The binding site on this DUF1871 domain-containing protein from Fusobacterium sets hydrophobic side chains beside an acidic stretch and exposed backbone. A nanobody must cover the nonpolar surface while giving the polar groups suitable partners. Every structure and every effect on binding described here is computed, not measured.

Target sequence: MLKNKEELIKQNVQEVINSWDPIGLMNICPEDEYEPEINKIVEFIICNKNINKISLSEEIRKIFNFYFTSVYNSINEVEEDVASKILEKCKNIL

Starting nanobody: AVQLQASGGGFVQPGGSLRLSCAASGFTAGLLIEGWFRQAPGKEREFVSAIRLNVGYPYYADSVKGRFTISRDNSKNTVYLQMNSLRAEDTATYYCAAIGPDFATGQVPEYWGQGTQVTVSS

Computed backbone of the complex, before any changes:
């Protein structure tokens, strides 16, 4: 039951993250290149009440800085836009 | 600079197995992804498999899923490609490649080894 909702959230996060492609991995590995990061973002969304654009954007920054140290170039406005897109796609699920 | 040394190629009958190795040396700190491409005569180079070095997450081309397994020995800076159930179509020169800290969107991998030949007799 909860698995269906979680899978829908994951699909939405995946669509946004893969379209964003902040590292450029889609030209090298042709499938789900951000699966570890997507899973962490989904975990955050599921485990946190009162999630908003700011808290989600901060978590996205933390995740990508951790997994892509020295390569990831964080830009607050970009991360907030990414977070906003995820929340909009998920608004009828949460 | 990073140097990649590929090895383990050879001749094998269909249904056989080989294990390729890619040893990385030099300034290997900051490598993010290591993997394998292959090129058969008269064909374009194609992606085979890759592994995320910090988390161990593997990627596979559809044509090799279920037959090939990529893995890494962190203590030796070596990535392995276990190739099982080999087919004539797997005959190619296999190149290991890596992405490091200077990688940017739209680029090919930064580091490449020499190829190692895999020949599967049909």
């Amino acid at each position: 039951m909860l698995k269906n909702k979680e899978e829908l959230i994951k699909q939405n996060v995946q669509e946004v993250i893969n379209s964003w492609d902040p590292i450029g991995l889609m030209n090298i590995c042709p499938e789900d290149e951000y699966e570890p990061e997507i899973n962490k973002i989904v975990e955050f969304i599921i485990c946190n009440k009162n999630i908003n654009k700011i808290s989600l954007s901060e978590e996205i920054r933390k995740i990508f800085n951790f997994y892509f140290t020295s390569v990831y170039n964080s830009i607050n406005e970009v991360e907030e836009d990414v977070a906003s897109k995820i929340l909009e796609k998920c608004k009828n699920i949460l | 600079a990073v140097q990649l040394q590929a090895s383990g190629g050879g001749f094998v009958q269909p249904g056989g197995s080989l294990r390729l190795s890619c040893a990385a040396s030099g300034f290997t700190a900051g490598l993010l992804i290591e993997g394998w491409f292959r090129q058969a005569p008269g064909k374009e180079r194609e992606f085979v498999s890759a592994i995320r070095l910090n988390v161990g997450y593997p990627y596979y081309a559809d044509s090799v899923k279920g037959r090939f397994t990529i893995s890494r020995d962190n203590s030796k800076n070596t990535v392995y490609l276990q190739m099982n159930s080999l087919r004539a179509e797997d005959t190619a020169t296999y190149y290991c490649a890596a992405i490091g800290p200077d990688f940017a969107t739209g680029q090919v991998p930064e580091y490449w080894g020499q190829g190692t030949q895999v020949t599967v007799s049909s």

Numbering is sequential along each chain, without an antibody scheme. Each round mutates the reference, the best binder so far.

Round 1 makes T105S in CDR3, where threonine rests against target Gly24. Predicted binding is essentially unchanged, and the reference stays. Serine only grazes target Ile23 and Gly24, suggesting that the threonine methyl contributes little.

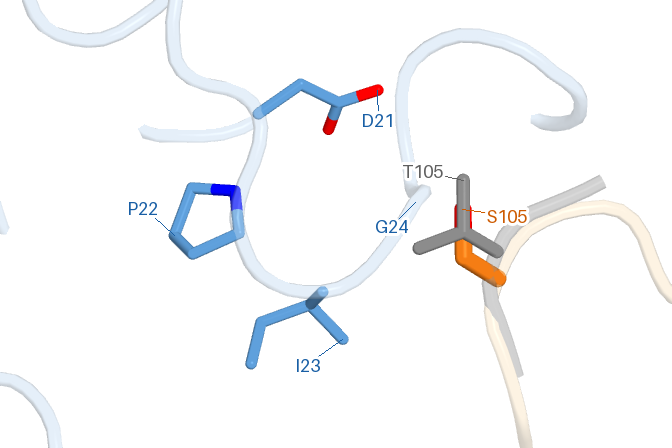
T105S near target Ile23 and Gly24, with the old side chain gray, the new one orange and target residues blue. In every panel, a dashed line is a polar contact in that particular model; a bond that most other predictions lack is treated as absent in the text.

Round 2 combines I33L+N54K+I99Y+G106K. Ile33 contacts target Leu25, Asn54 hydrogen-bonds to the target's Tyr67 backbone, Ile99 meets target Ile28, and Gly106 skims target Asn27. The result is a predicted gain, and all four mutations enter the reference. In a shifted pose, Leu33 and Tyr99 meet target Ile28, Lys54 lies along target Phe66 and Tyr67, and Lys106 has no stable partner. Better hydrophobic coverage may be responsible, but no single mutation can be credited.

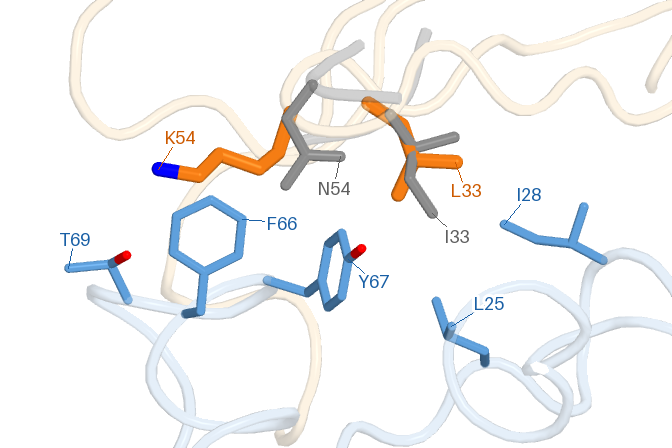
N54K and I33L with target Leu25, Ile28, Phe66 and Tyr67.

Round 3 tests L32K+L33V+K54D+P101T. Leu32 touches target Phe68, Leu33 and Lys54 hold the contacts just described, and Pro101 brushes target Ser70 and Val71. The modelled interaction gets much weaker. No reliable pose emerges, though placing new charges beside aromatic surface is plausibly costly.

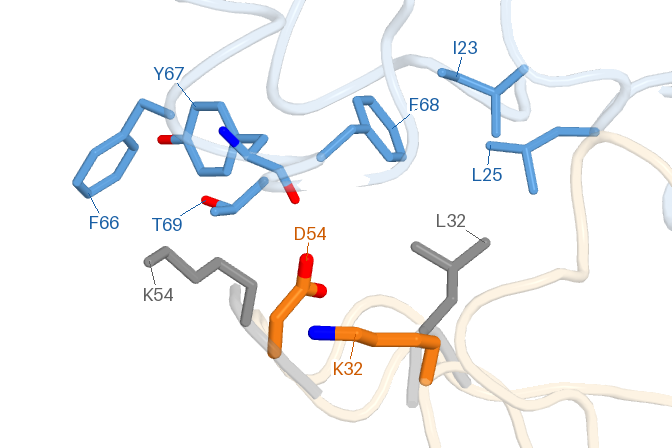
K54D and L32K with target Phe66, Tyr67 and Phe68.

Round 4 applies E110L to a CDR3 glutamate with no lasting target contact. The mutation is expected to help and is carried forward. Leu110 only just reaches target Ile28, while binder Gly30 gains a backbone hydrogen bond to target Ser70 and binder Phe47 moves onto target Cys29 and Pro30. Removing negative charge near an acidic target may matter more than direct packing.

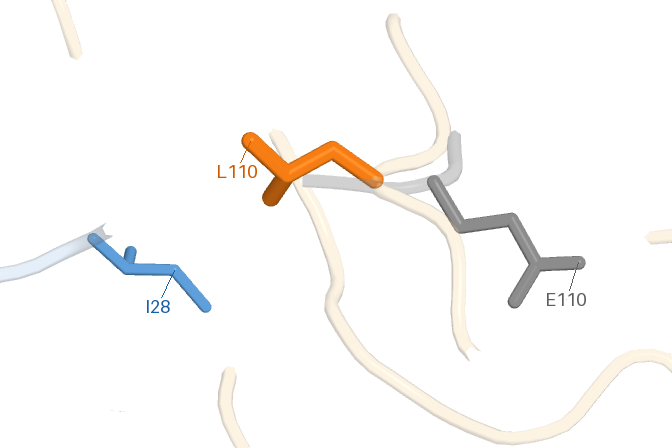
E110L near target Ile28, with the old binder laid onto the new pose.

Round 5 makes Y57R in CDR2, replacing a ring that lies on target Glu35 and Pro36. A large predicted loss follows. Arginine bonds to the target's Asp32 backbone, but the pose shifts and binder Tyr99 loses a hydrogen bond to the target's Ile23 backbone. Ring packing appears more valuable here than complementary charge.

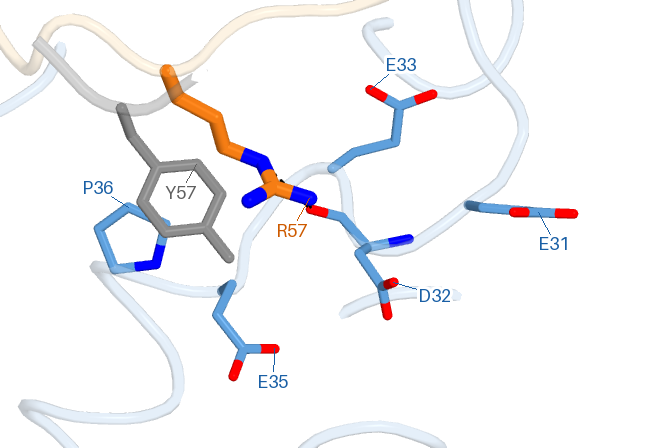
Y57R with target Asp32, Glu35 and Pro36.

Round 6 pairs Y99R+Q107V. Besides its hydrogen bond, Tyr99 covers target Leu25 and Ile28, while Gln107 has no regular partner. The pair is expected to hurt badly. Arg99 retains only target Ile28 and Val107 remains unengaged, making the tyrosine replacement the likelier cause.

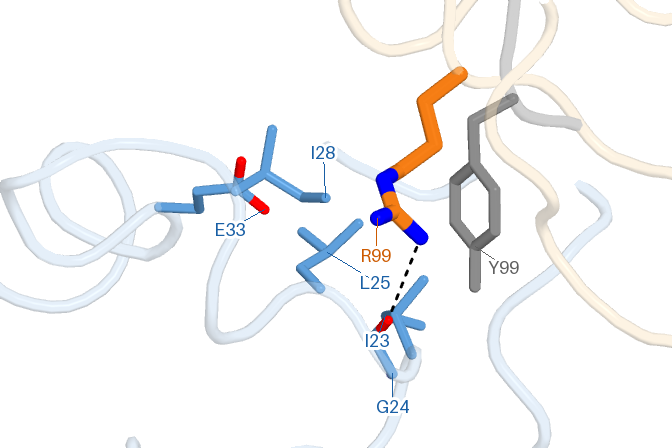
Y99R with target Ile23, Leu25 and Ile28.

Round 7 introduces V55I+Y99R+P101A+A104G. Alongside the same tyrosine, it alters Val55 on target Pro36 and Tyr67, Pro101 on target Ser70 and Val71, and the unengaged Ala104. The modelled interaction weakens. Ile55 keeps the valine's partners, Arg99 bonds to the target backbone at Gly24 instead of Ile23, and Ala101 loses target Ser70. The CDR3 changes probably carry the cost.

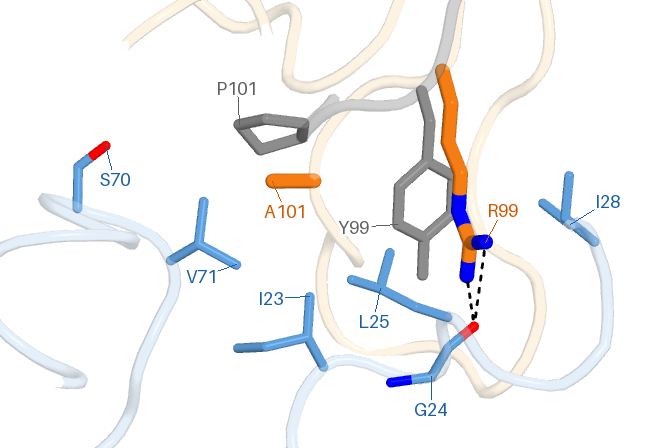
Y99R and P101A with target Ile23, Gly24, Ser70 and Val71.

Round 8 tries G30K+K54R. Gly30 bonds through its backbone to target Ser70, and Lys54 now hydrogen-bonds to the target's Phe66 backbone and Thr69. The outcome is a predicted loss. Both replacements still touch the target, but the bonds to its Ser70 and Thr69 disappear, which may explain the decline.

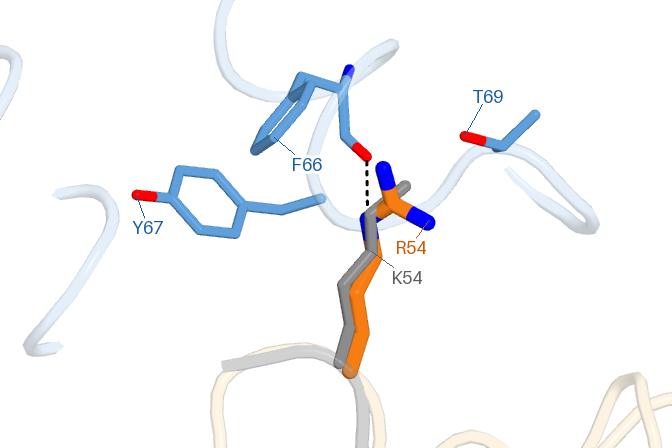
K54R with target Phe66, Tyr67 and Thr69.

Round 9 alters CDR3 with Y99L+P101A+K106R+V108L. Tyr99 spans the target's Ile23, Leu25 and Ile28, Pro101 and Val108 share target Val71, and Lys106 is free. These mutations are expected to hurt severely. Leu99 holds only target Ile28, and Ala101 releases target Ser70. New contacts from Arg106 to target Asn73 and Leu108 to target Ile23 apparently cannot compensate.

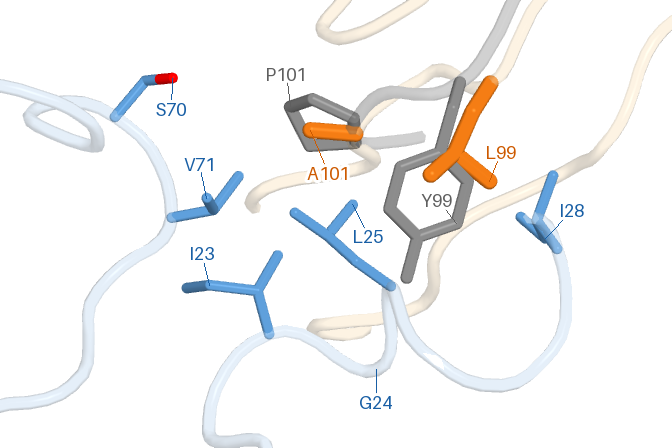
Y99L and P101A with target Leu25, Ile28, Ser70 and Val71.

Round 10 makes P101H+F103Y, where proline sits against target Ser70 and Val71 and phenylalanine grazes that serine. The modelled interaction gets weaker. Tyr103 remains marginal, His101 keeps only target Val71, and binder Gly30 loses its hydrogen bond. Compact, rigid proline may fit this surface better.

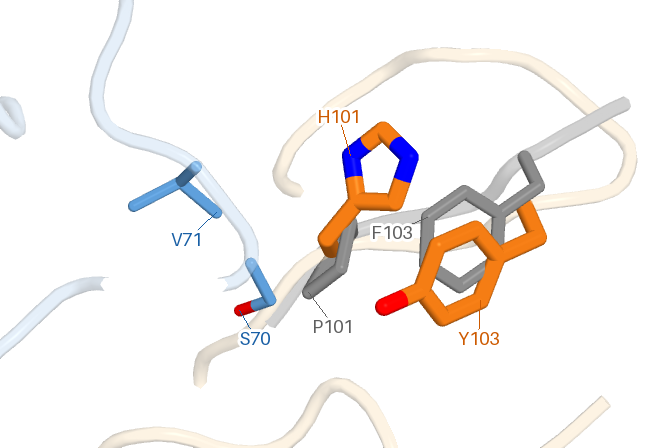
P101H and F103Y with target Ser70 and Val71.

Round 11 tests R52Y+Y59L in CDR2. Both original residues bond to the target's Glu33 backbone, and Arg52 also forms a salt bridge with target Glu37 and touches target Phe68. The predicted loss is large, with no dependable pose. Tyrosine lacks the charge and leucine the hydroxyl, so a polar anchor is probably removed.

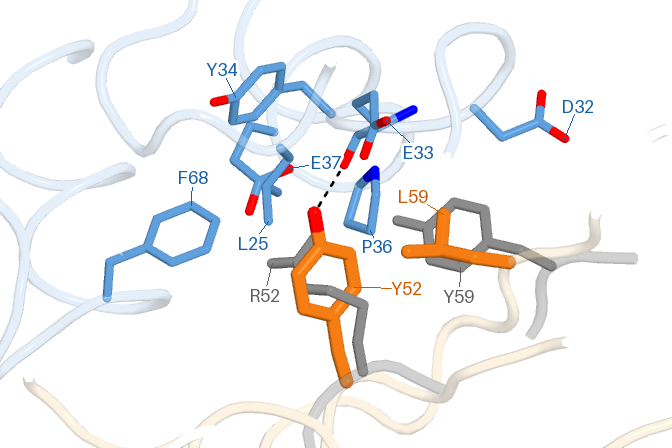
R52Y and Y59L with target Glu33, Glu37 and Phe68.

Round 12 applies V55A+Y57N to two residues that share target Pro36. The pair is expected to hurt. Ala55 keeps its partners, but Asn57 loses target Glu35, and hydrogen bonds from binder Gly30 and Tyr99 lapse. Smaller side chains may support the pose less well.

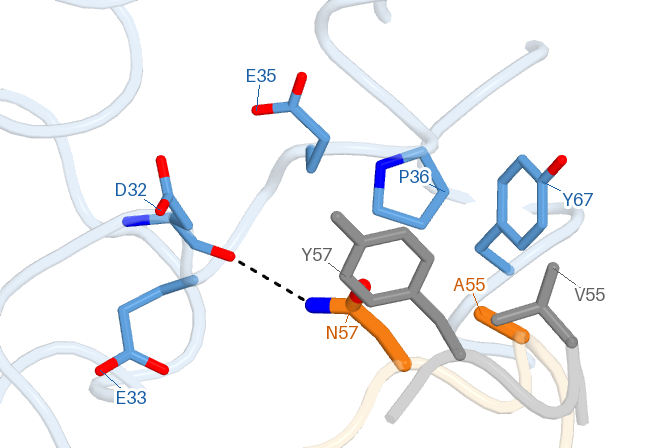
Y57N and V55A with target Glu35, Pro36 and Tyr67.

Round 13 combines L32T+K54R+Y57L+Y99R, at positions whose target partners include Phe68, Phe66, Pro36 and Ile23, respectively. The modelled interaction becomes far weaker. Without a trustworthy pose, contacts cannot apportion the blame.

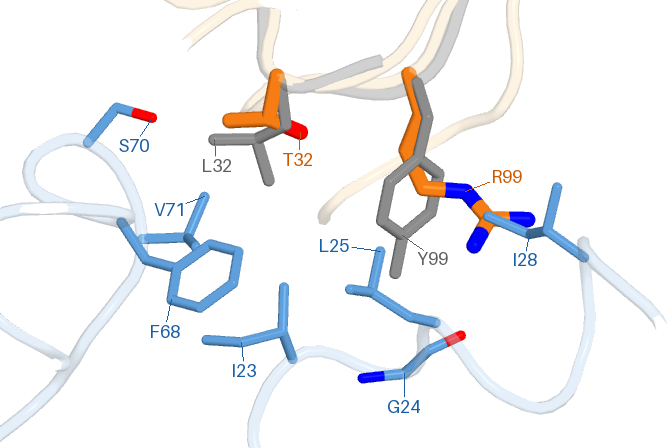
Y99R and L32T laid onto the earlier design's pose, with target Ile23, Ile28, Phe68 and Val71.

Round 14 makes V108P+P109K. Val108 contacts target Val71, whereas Pro109 has no persistent partner. A predicted gain makes this the reference. Pro108 keeps target Val71, Lys109 stays free, and binder Lys65 regains a salt bridge to target Glu31. Local contacts do not explain the gain, although altered loop shape or added positive charge might.

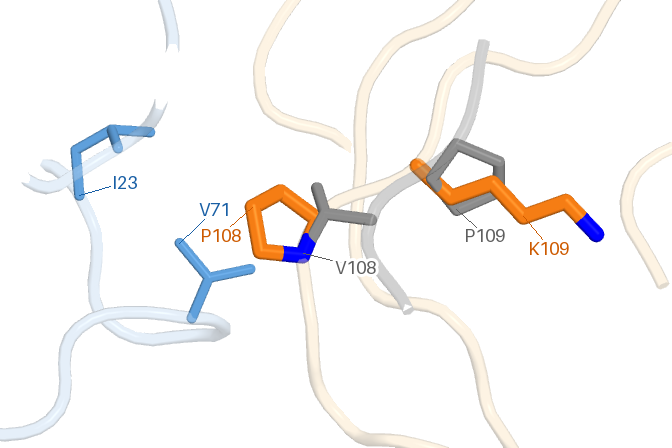
V108P and P109K with target Ile23 and Val71.

Round 15 tries L33F+Y99F. Leu33 now only skirts target Leu25, Ile28 and Cys29, while Tyr99 still bonds to the target's Ile23 backbone. The pair is expected to hurt greatly. Both new rings make nonpolar contacts, but that bond is gone. The missing hydroxyl is a likely cause, though crowding by Phe33 cannot be excluded.

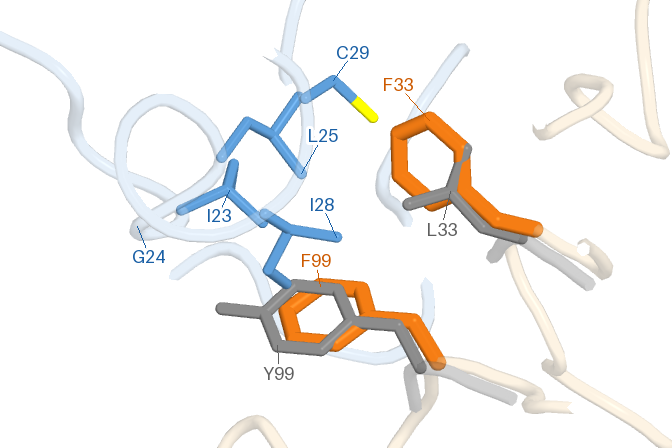
Y99F and L33F with target Ile23, Leu25, Ile28 and Cys29.

Round 16 introduces Y99I+P101Q, replacing the tyrosine on target Leu25 and Ile28 and the proline on target Ser70 and Val71. The modelled interaction weakens sharply. Gln101 bonds to the target's Ser70 backbone, but Ile99 reaches only target Ile28. The new bond seemingly cannot offset the lost tyrosine contacts.

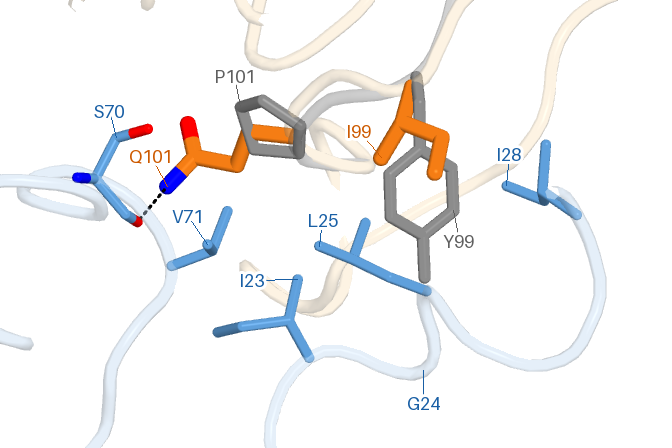
Y99I and P101Q with target Ile23, Ile28, Ser70 and Val71.

Round 17 tests L32E+Y57V+Y99W+P108A. Leu32 and Pro108 share target Val71, Tyr57 covers target Asp32, Glu35 and Pro36, and Tyr99 bonds to target Ile23. A large loss is predicted. Glu32 and Ala108 preserve their packing, but Val57 hardly reaches the target and Trp99 lacks the hydrogen bond. Both tyrosine replacements could contribute, as could burying the glutamate.

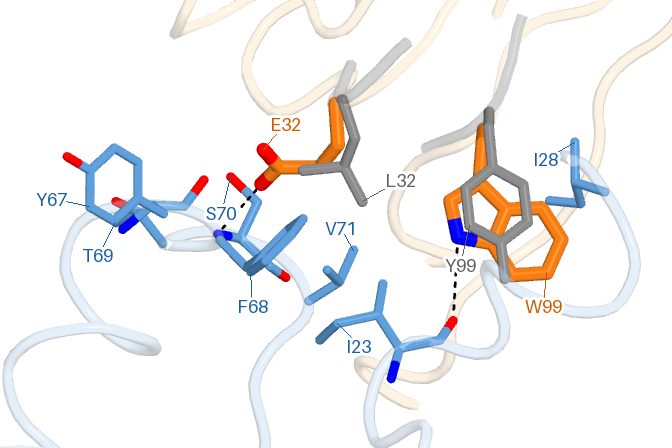
L32E and Y99W with target Ile23, Ile28, Phe68 and Val71.

Round 18 makes Y59F, where tyrosine lies against target Cys29, Asp32 and Glu33 and bonds to that glutamate's backbone. The mutation is expected to hurt. Phe59 loses the bond and the contact with target Cys29. Since only the hydroxyl differs, that group appears to be useful.

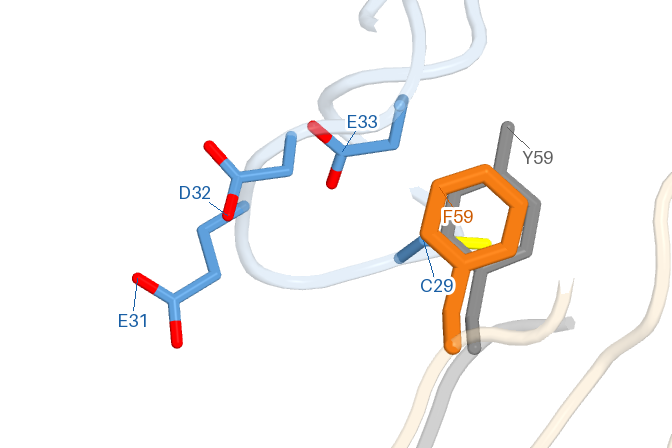
Y59F with target Cys29, Asp32 and Glu33.

Round 19 pairs Y57W+Y99K, changing the tyrosines over target Pro36 and Leu25. The modelled interaction is much weaker. Trp57 loses target Asp32, while Lys99 gives up target Leu25 and bonds to the target backbone at Gly24 instead of Ile23. A flexible cation again seems a poor substitute for Tyr99, although its effect is not isolated.

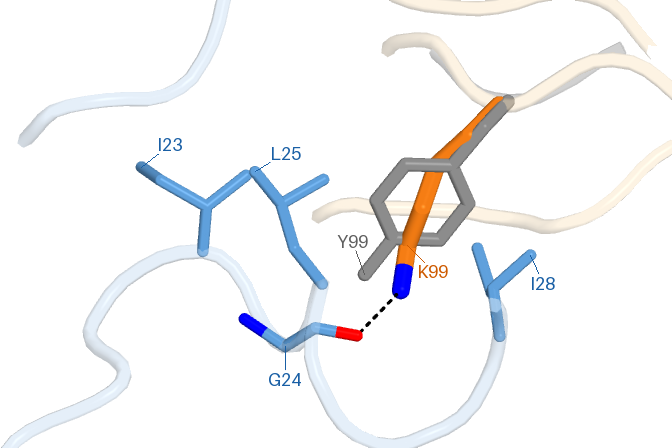
Y99K with target Ile23, Gly24, Leu25 and Ile28.

The best design is the reference from round 14, carrying I33L+N54K+I99Y+G106K+V108P+P109K+E110L. It has a confidently modelled interface and a large predicted gain over the start.

Final nanobody: AVQLQASGGGFVQPGGSLRLSCAASGFTAGLLLEGWFRQAPGKEREFVSAIRLKVGYPYYADSVKGRFTISRDNSKNTVYLQMNSLRAEDTATYYCAAYGPDFATKQPKLYWGQGTQVTVSS

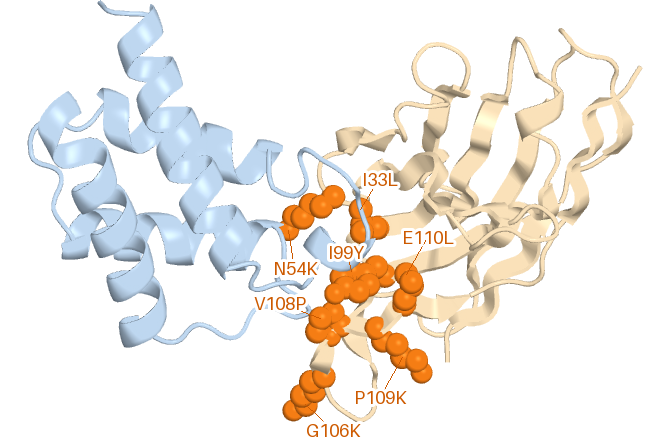
The final complex, with the target pale blue, the binder pale orange and side chains that differ from the start as orange spheres.

The predictions favor side chains that combine packing with hydrogen bonds to the target backbone. Binder Tyr99 covers target Leu25 and Ile28 while bonding to target Ile23, and every variant replacing it fares worse, though always with other mutations present. Along the acidic stretch, the preferred binder residues are Arg52 for target Glu37, Tyr59 for target Glu33 and Tyr57 over target Pro36, supported by framework Phe47 and Lys65.

On the target's segment from Phe66 to Val71, the models favor hydrogen bonds from binder Gly30 and Lys54 and nonpolar contacts from binder Leu32, Val55, Pro101 and Pro108. Leucine is preferred to glutamate at binder position 110. The predictions argue against stripping hydroxyls from the interface tyrosines, charging binder position 32, or trading contacting rings for cations simply because the target is acidic.